# Editing a minibinder against a DUF1257 domain-containing protein

The target is a DUF1257 domain-containing protein.

Target sequence: MSHLTHIKTTIKNSVVLDQVLQAMISDELDGILTGAYLEYNNAIQDPFGNSKIAEFVIRRKQNFQGGYDFGFKVTETGEYEFLTRDGSKYDAKEFMQKLLPWYARENTLYSLQSQGFDIESQIEENGQVKIIAGKWA

Starting binder sequence: DLEEDRLNARFYVDFNARLLARAIVRFVNGEIDREEAERRAQRIFDKMKRQIDGIPDEEVRRRGIARREEIARQVLRIISQ

A model of the two together, with the target as the first chain:
Amino acid sequence: MSHLTHIKTTIKNSVVLDQVLQAMISDELDGILTGAYLEYNNAIQDPFGNSKIAEFVIRRKQNFQGGYDFGFKVTETGEYEFLTRDGSKYDAKEFMQKLLPWYARENTLYSLQSQGFDIESQIEENGQVKIIAGKWA
Amino acid sequence: DLEEDRLNARFYVDFNARLLARAIVRFVNGEIDREEAERRAQRIFDKMKRQIDGIPDEEVRRRGIARREEIARQVLRIISQ
Repeated sequence: MSHLTHIKTTIKNSVVLDQVLQAMISDELDGILTGAYLEYNNAIQDPFGNSKIAEFVIRRKQNFQGGYDFGFKVTETGEYEFLTRDGSKYDAKEFMQKLLPWYARENTLYSLQSQGFDIESQIEENGQVKIIAGKWA
Repeated sequence: DLEEDRLNARFYVDFNARLLARAIVRFVNGEIDREEAERRAQRIFDKMKRQIDGIPDEEVRRRGIARREEIARQVLRIISQ
């Protein structure tokens, strides 16, 4: 019996997930996971040493309190499930509440680009700054 | 796959450009100082280059680097104000 919590998600796009996770472990998205690092295709363990291989594993530094690892493991249907343990200083719910809106926004933009729409770089809606990446076609 | 390479290169550039815009807005609003804005920007530029360098197709990489340089000029101009 596994003691990892498995939470279903609708996440399918590994490129988008990777980018959002990398940004969340840095100051770029005001780092809810400050001090963490990202591993790929590696083991995440329950408290009894049982492990699963996950496509993404977020490791916390040992001296960071409440830092249980998080995992994202793809299922047979192509959705990722989120793997965690309770008892972390970071609430798994709080982490997912921040991850999912970023993922959804970026996944929508990725989808539009894959359909051939030409999207200029997204600008903060307050109108203060605009960055233009140019056209790829 | 060339189409996939183009899509991913575009996404890497555009995603990181959005992170840069976020950092710049915080700088303009006084939430972070110039030194912090420069540090975040440099980290994002370095990440963008690593991601583009990982793309198999050489022409796609070259175009991605060119787009990165265009963005860098815009960002550095704003931060230097």

All structures and binding outcomes here are computed predictions, not measurements.

## 1. R26->K + K47->V

Binder R26, on helix 1, forms a salt bridge with target D30, while K47, on helix 2, grazes target Q22. The prediction for R26->K + K47->V: a worse binder.

K26 has no lasting contact, and V47 rests against target Q22. Elsewhere, binder R43 loses its salt bridge to target E28, while binder R22 gains one to target D27. Removing a positive charge near an acidic loop may hurt, but neither edit can be blamed alone. The starting design remains the incumbent.

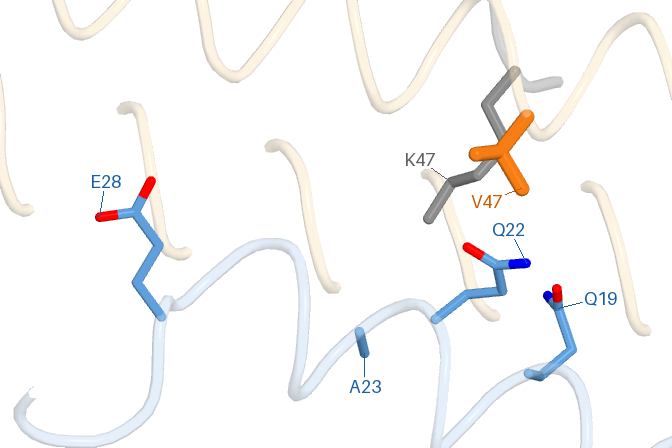
K47->V, with the old side chain gray, the new one orange, and target Q19, Q22, A23 and E28 blue. In every panel, a dashed line is a polar contact in that particular model; the discussion ignores those that don't recur across predictions.

## 2. V13->I

On binder helix 1, V13 lies against target W136. After V13->I, the binder is expected to match the incumbent's affinity.

I13 meets the same tryptophan, so its extra carbon seems to add little. The salt bridge from binder R26 to target D30 disappears, suggesting it is dispensable. V13 stays.

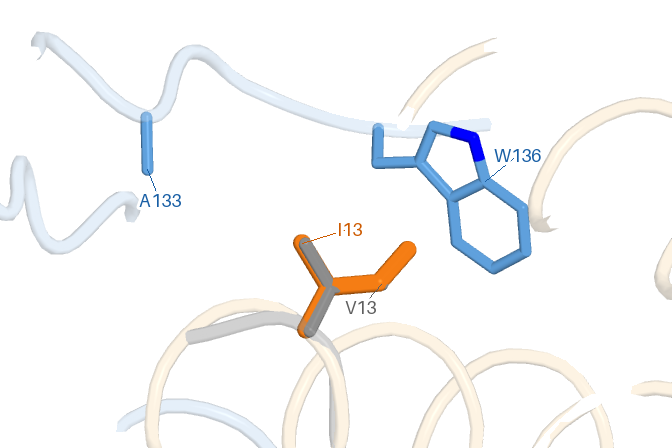
V13->I beside target A133 and W136.

## 3. R67->M

Binder R67, on helix 3, also leans on target W136. Bearing R67->M, the binder is predicted to bind with essentially unchanged strength.

Methionine covers target A133, G134 and W136. Its flexible, nonpolar chain plausibly stands in for arginine's hydrocarbon stem. The edit is not kept.

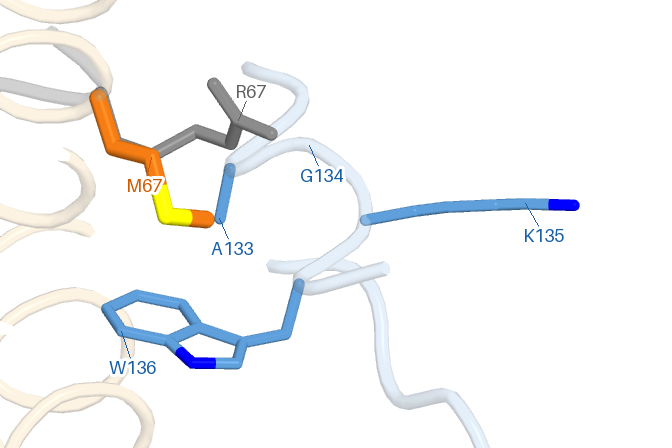
R67->M with target A133, G134, K135 and W136.

## 4. L7->Q

L7, on binder helix 1, contacts Y110, Q113 and S114 on a target helix. L7->Q leaves the modelled interaction about as strong as before.

Q7 still touches target Y110 and S114, and hydrogen-bonds to the backbone of that tyrosine. This bond may offset lost nonpolar contact. The incumbent keeps L7.

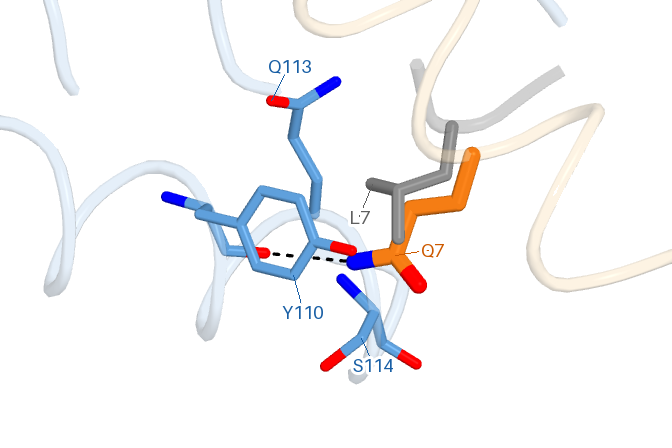
L7->Q alongside target Y110, Q113 and S114.

## 5. R18->E

R18, on binder helix 1, forms a salt bridge with target E106 and lies against target L109. From what the model says, R18->E likely diminishes binding greatly.

The candidate cannot be placed reliably on the target, so its contacts are unknown. The charge reversal probably turns attraction to target E106 into repulsion. R18 stays.

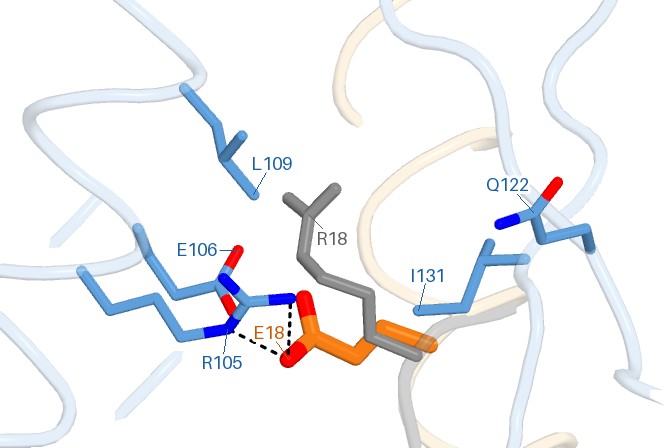
R18->E with target R105, E106, L109, Q122 and I131.

## 6. K47->R

Binder K47, on helix 2, only brushes target Q22. For K47->R, the computed result is a gain in binding over the incumbent.

R47 settles against target Q22 and forms a salt bridge with target E28, while binder Y12 picks up target V15. Arginine's longer reach and broad charged tip probably let it engage both the helix and the adjoining acidic loop. This candidate becomes the incumbent.

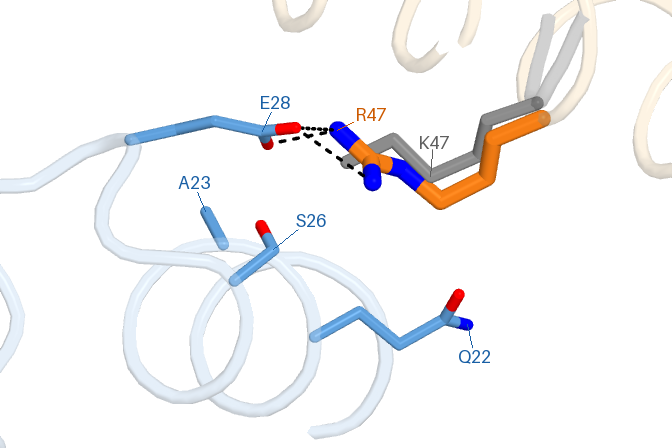
K47->R among target Q22, A23, S26 and E28.

## 7. E70->R

E70, on binder helix 3, has no stable target partner in the incumbent. The prediction for E70->R: a worse binder.

R70 just reaches target K135, and binder A21 loses contact with target I123. Bringing a positive charge near a lysine may be unfavorable, though so faint a contact is thin evidence. E70 is retained.

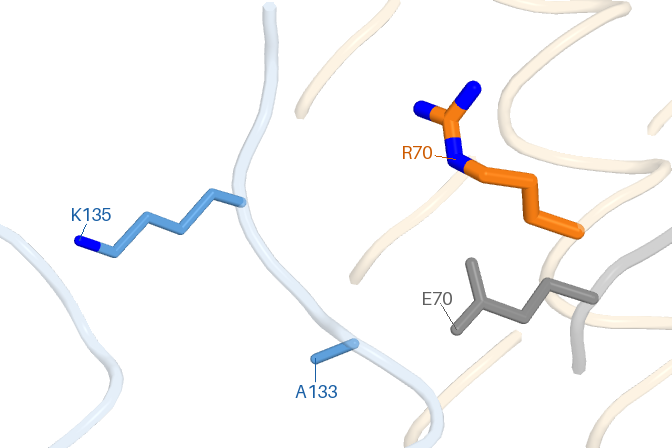
E70->R near target A133 and K135.

## 8. V25->T + R63->E

Binder V25, on helix 1, touches target E125, and R63, on helix 3, rests on target W136. After V25->T + R63->E, the binder shows a large predicted gain in affinity over the incumbent.

T25 contacts target Q128 and hydrogen-bonds to the backbone of target V129. E63 stays on target W136 and adds packing and a backbone hydrogen bond at target A137. Binder R47 gains hydrogen bonds to target Q19 and Q22, although binder L19 and A21 lose some packing.

Threonine offers a hydroxyl in a valine-sized side chain, and both new residues may help secure the target's exposed backbone. Their contributions cannot be separated. Both edits pass into the new incumbent.

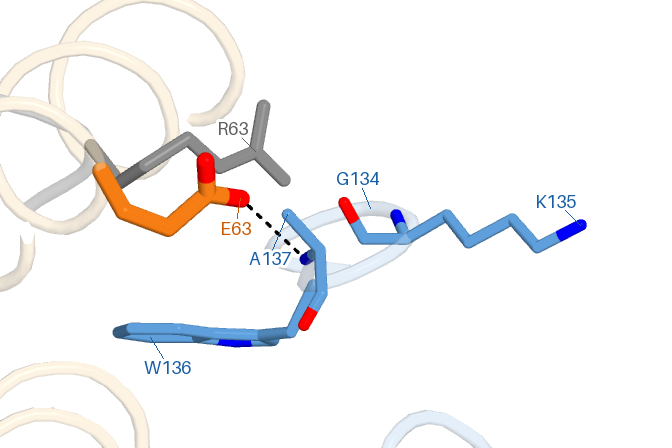
R63->E with target G134, K135, W136 and A137.

## 9. N16->H

N16, on binder helix 1, makes no persistent contact with the target. Bearing N16->H, the binder is predicted to bind more strongly.

H16 merely skims target Q19. Binder L19 regains target A23 and E28, and binder I44 replaces R43 against that glutamate, while binder R47 loses its newly gained hydrogen bonds. The ring may improve neighboring packing indirectly, but the contacts offer no clear explanation. H16 joins the incumbent.

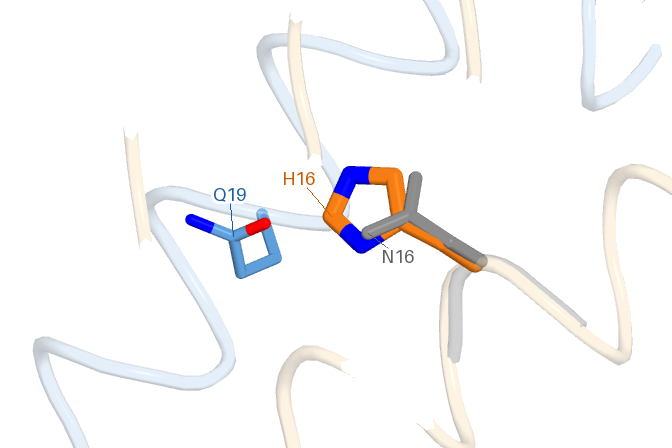
N16->H beside target Q19.

## 10. R67->K

Binder R67, on helix 3, now lies along target A133, K135 and W136, hydrogen-bonding to the backbone at A133 and K135. R67->K leaves the predicted strength of the interaction about the same.

Lysine keeps the bond to target K135 and the packing against target W136. The additional contacts of arginine apparently contribute little. The incumbent stands.

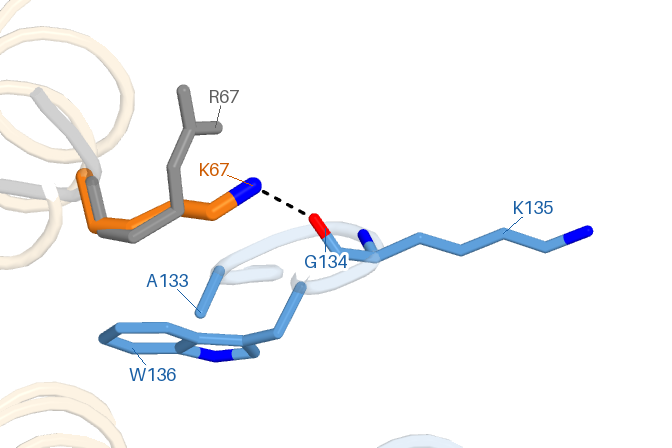
R67->K with target A133, G134, K135 and W136.

## 11. Q42->R + R67->K

Binder Q42, on helix 2, has no regular partner, while R67 engages target A133, K135 and W136. According to the model, Q42->R + R67->K likely has no appreciable effect on binding.

R42 finds no partner either, and K67 again holds target K135 and W136. The added charge presumably lies too far from the target to matter. Neither edit is kept.

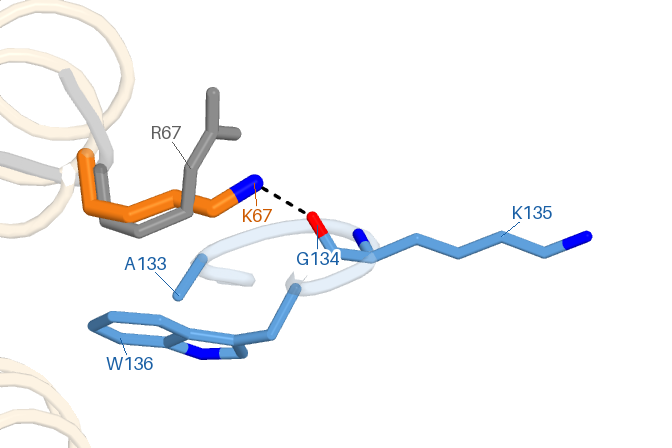
R67->K against the target stretch from A133 to W136.

## 12. R10->K + R39->E

Binder R10, on helix 1, rests on target W136, while R39, on helix 2, has no lasting contact. For R10->K + R39->E, computed binding is on a par with the incumbent's.

K10 touches target Q113 as well as W136, and E39 remains unengaged. Lysine probably supplies similar packing, while the charge reversal falls outside the interface. Both edits are set aside.

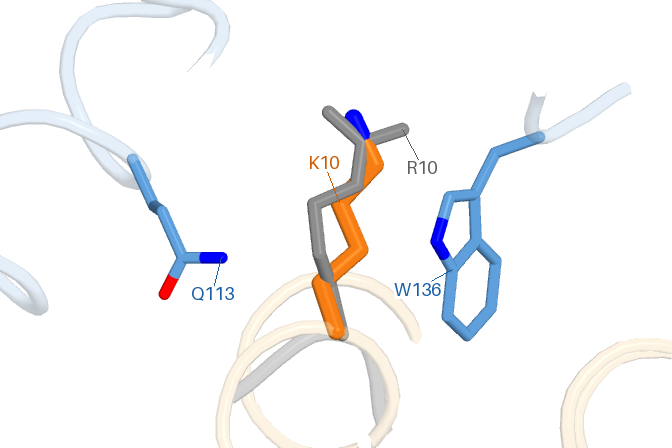
R10->K with target Q113 and W136.

## 13. R6->K

R6, early in binder helix 1, does not consistently touch the target. The prediction for R6->K: no real change in binding.

K6 is equally unengaged, so this charge-preserving edit likely has little to alter. R6 stays.

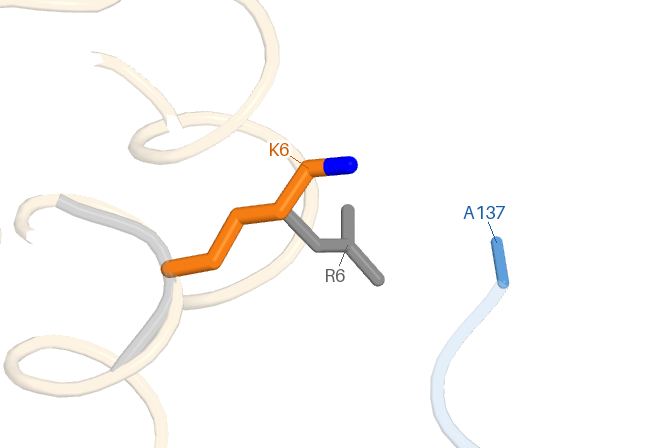
R6->K shown with target A137.

## 14. I78->L

I78, late in binder helix 3, grazes target V129. After I78->L, the binder is expected to show about the incumbent's affinity.

L78 sits against target I131, apparently exchanging one peripheral nonpolar contact for another. The incumbent keeps I78.

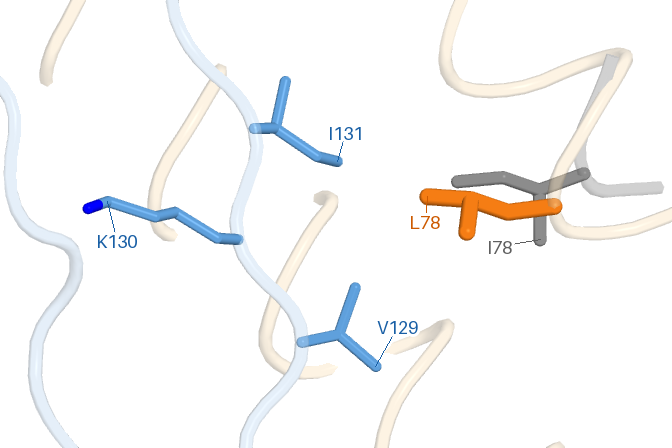
I78->L near target V129, K130 and I131.

## 15. R10->K

Binder R10, which meets target W136 from helix 1, is now edited alone. Bearing R10->K, the binder holds the target with roughly unchanged predicted strength.

K10 preserves the tryptophan contact, suggesting that either long, basic side chain serves. The edit is not carried forward.

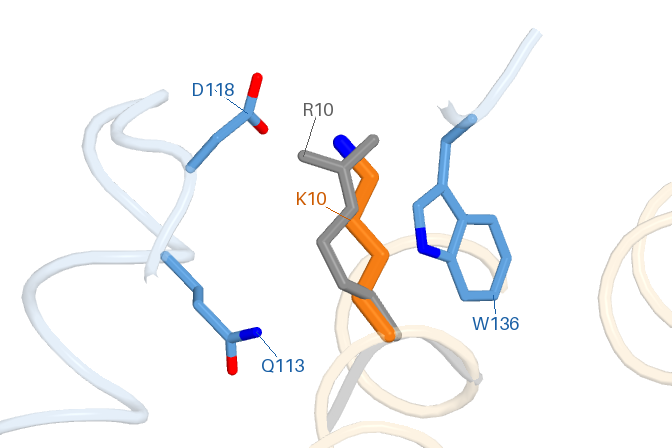
R10->K among target Q113, D118 and W136.

## 16. R67->K + R73->E

On binder helix 3, R67 contacts target A133, K135 and W136, whereas R73 has no stable partner. R67->K + R73->E leaves modelled binding essentially where it was.

Here K67 keeps the backbone bonds to target A133 and K135, and E73 stays unengaged. Arginine, methionine and lysine at binder position 67 all touch target W136, which may explain the tolerance. The incumbent is unchanged.

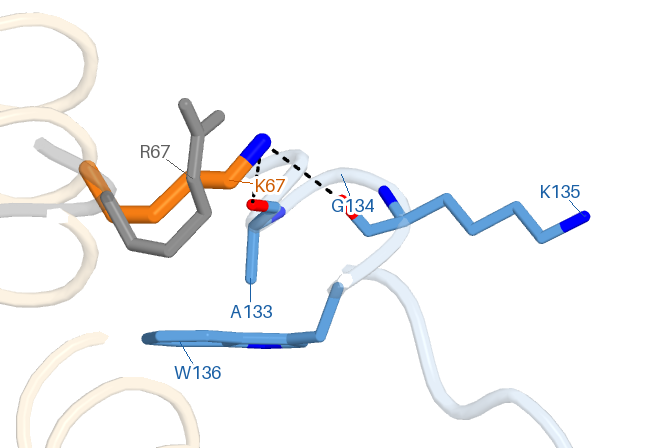
R67->K beside target A133, G134, K135 and W136.

## 17. N8->I

N8, on binder helix 1, touches target V15 and hydrogen-bonds to target Y110. From what the model says, N8->I likely makes little difference to binding.

I8 keeps the contact with target V15 but loses the hydrogen bond, and binder Y12 slips off that valine. A more nonpolar pairing may compensate for these losses. N8 stays.

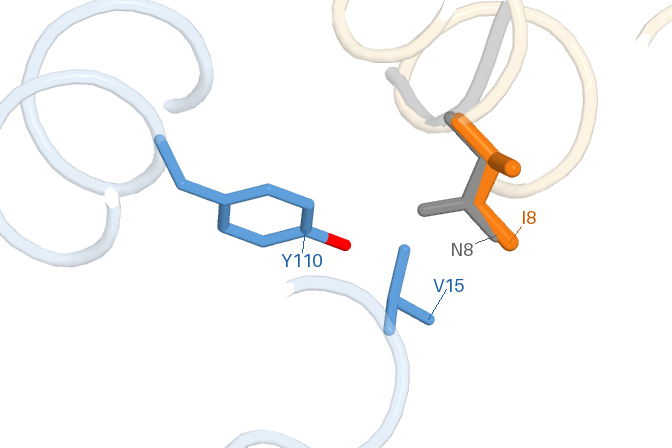
N8->I with target V15 and Y110.

## The final design and what the target wants

The best design is candidate 9, carrying N16->H + V25->T + K47->R + R63->E. It is predicted to bind far better than the starting design, and its interface is modelled with confidence.

Final binder sequence: DLEEDRLNARFYVDFHARLLARAITRFVNGEIDREEAERRAQRIFDRMKRQIDGIPDEEVRREGIARREEIARQVLRIISQ

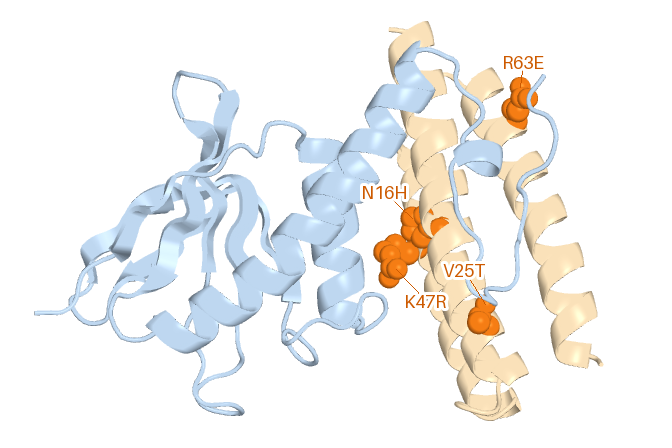
The final complex, with the target pale blue, the binder pale orange and the side chains that differ from the start as orange spheres.

The predictions favor a binder that lays helix 1 across the target's helices. Binder F11 covers target V15, V16 and Y110, F15 covers target V20 and A23, and L19 reaches target L29. These positions are never edited, so their apparent need for bulky nonpolar side chains rests on contacts alone.

Around that core, the predictions favor positive charge facing acidic residues: binder R18 at target E106, and arginine over lysine at binder position 47, facing target E28. Binder R22 pairs similarly with target D30, though it is untested. Histidine is favored over asparagine at binder position 16, for unclear reasons.

Along the target's terminal stretch, the predictions favor side chains that hydrogen-bond to backbone, with binder T25 and E63 supported only as a pair. Binder positions 10, 13 and 67 accept the alternatives tried, all of which maintain packing against target W136.

The predictions argue against glutamate at binder position 18 above all, and also against arginine at position 70 and the combination R26->K + K47->V. An added contact does not by itself guarantee a predicted gain, and candidates that edit the unengaged binder positions 6, 39, 42 and 73 bring none.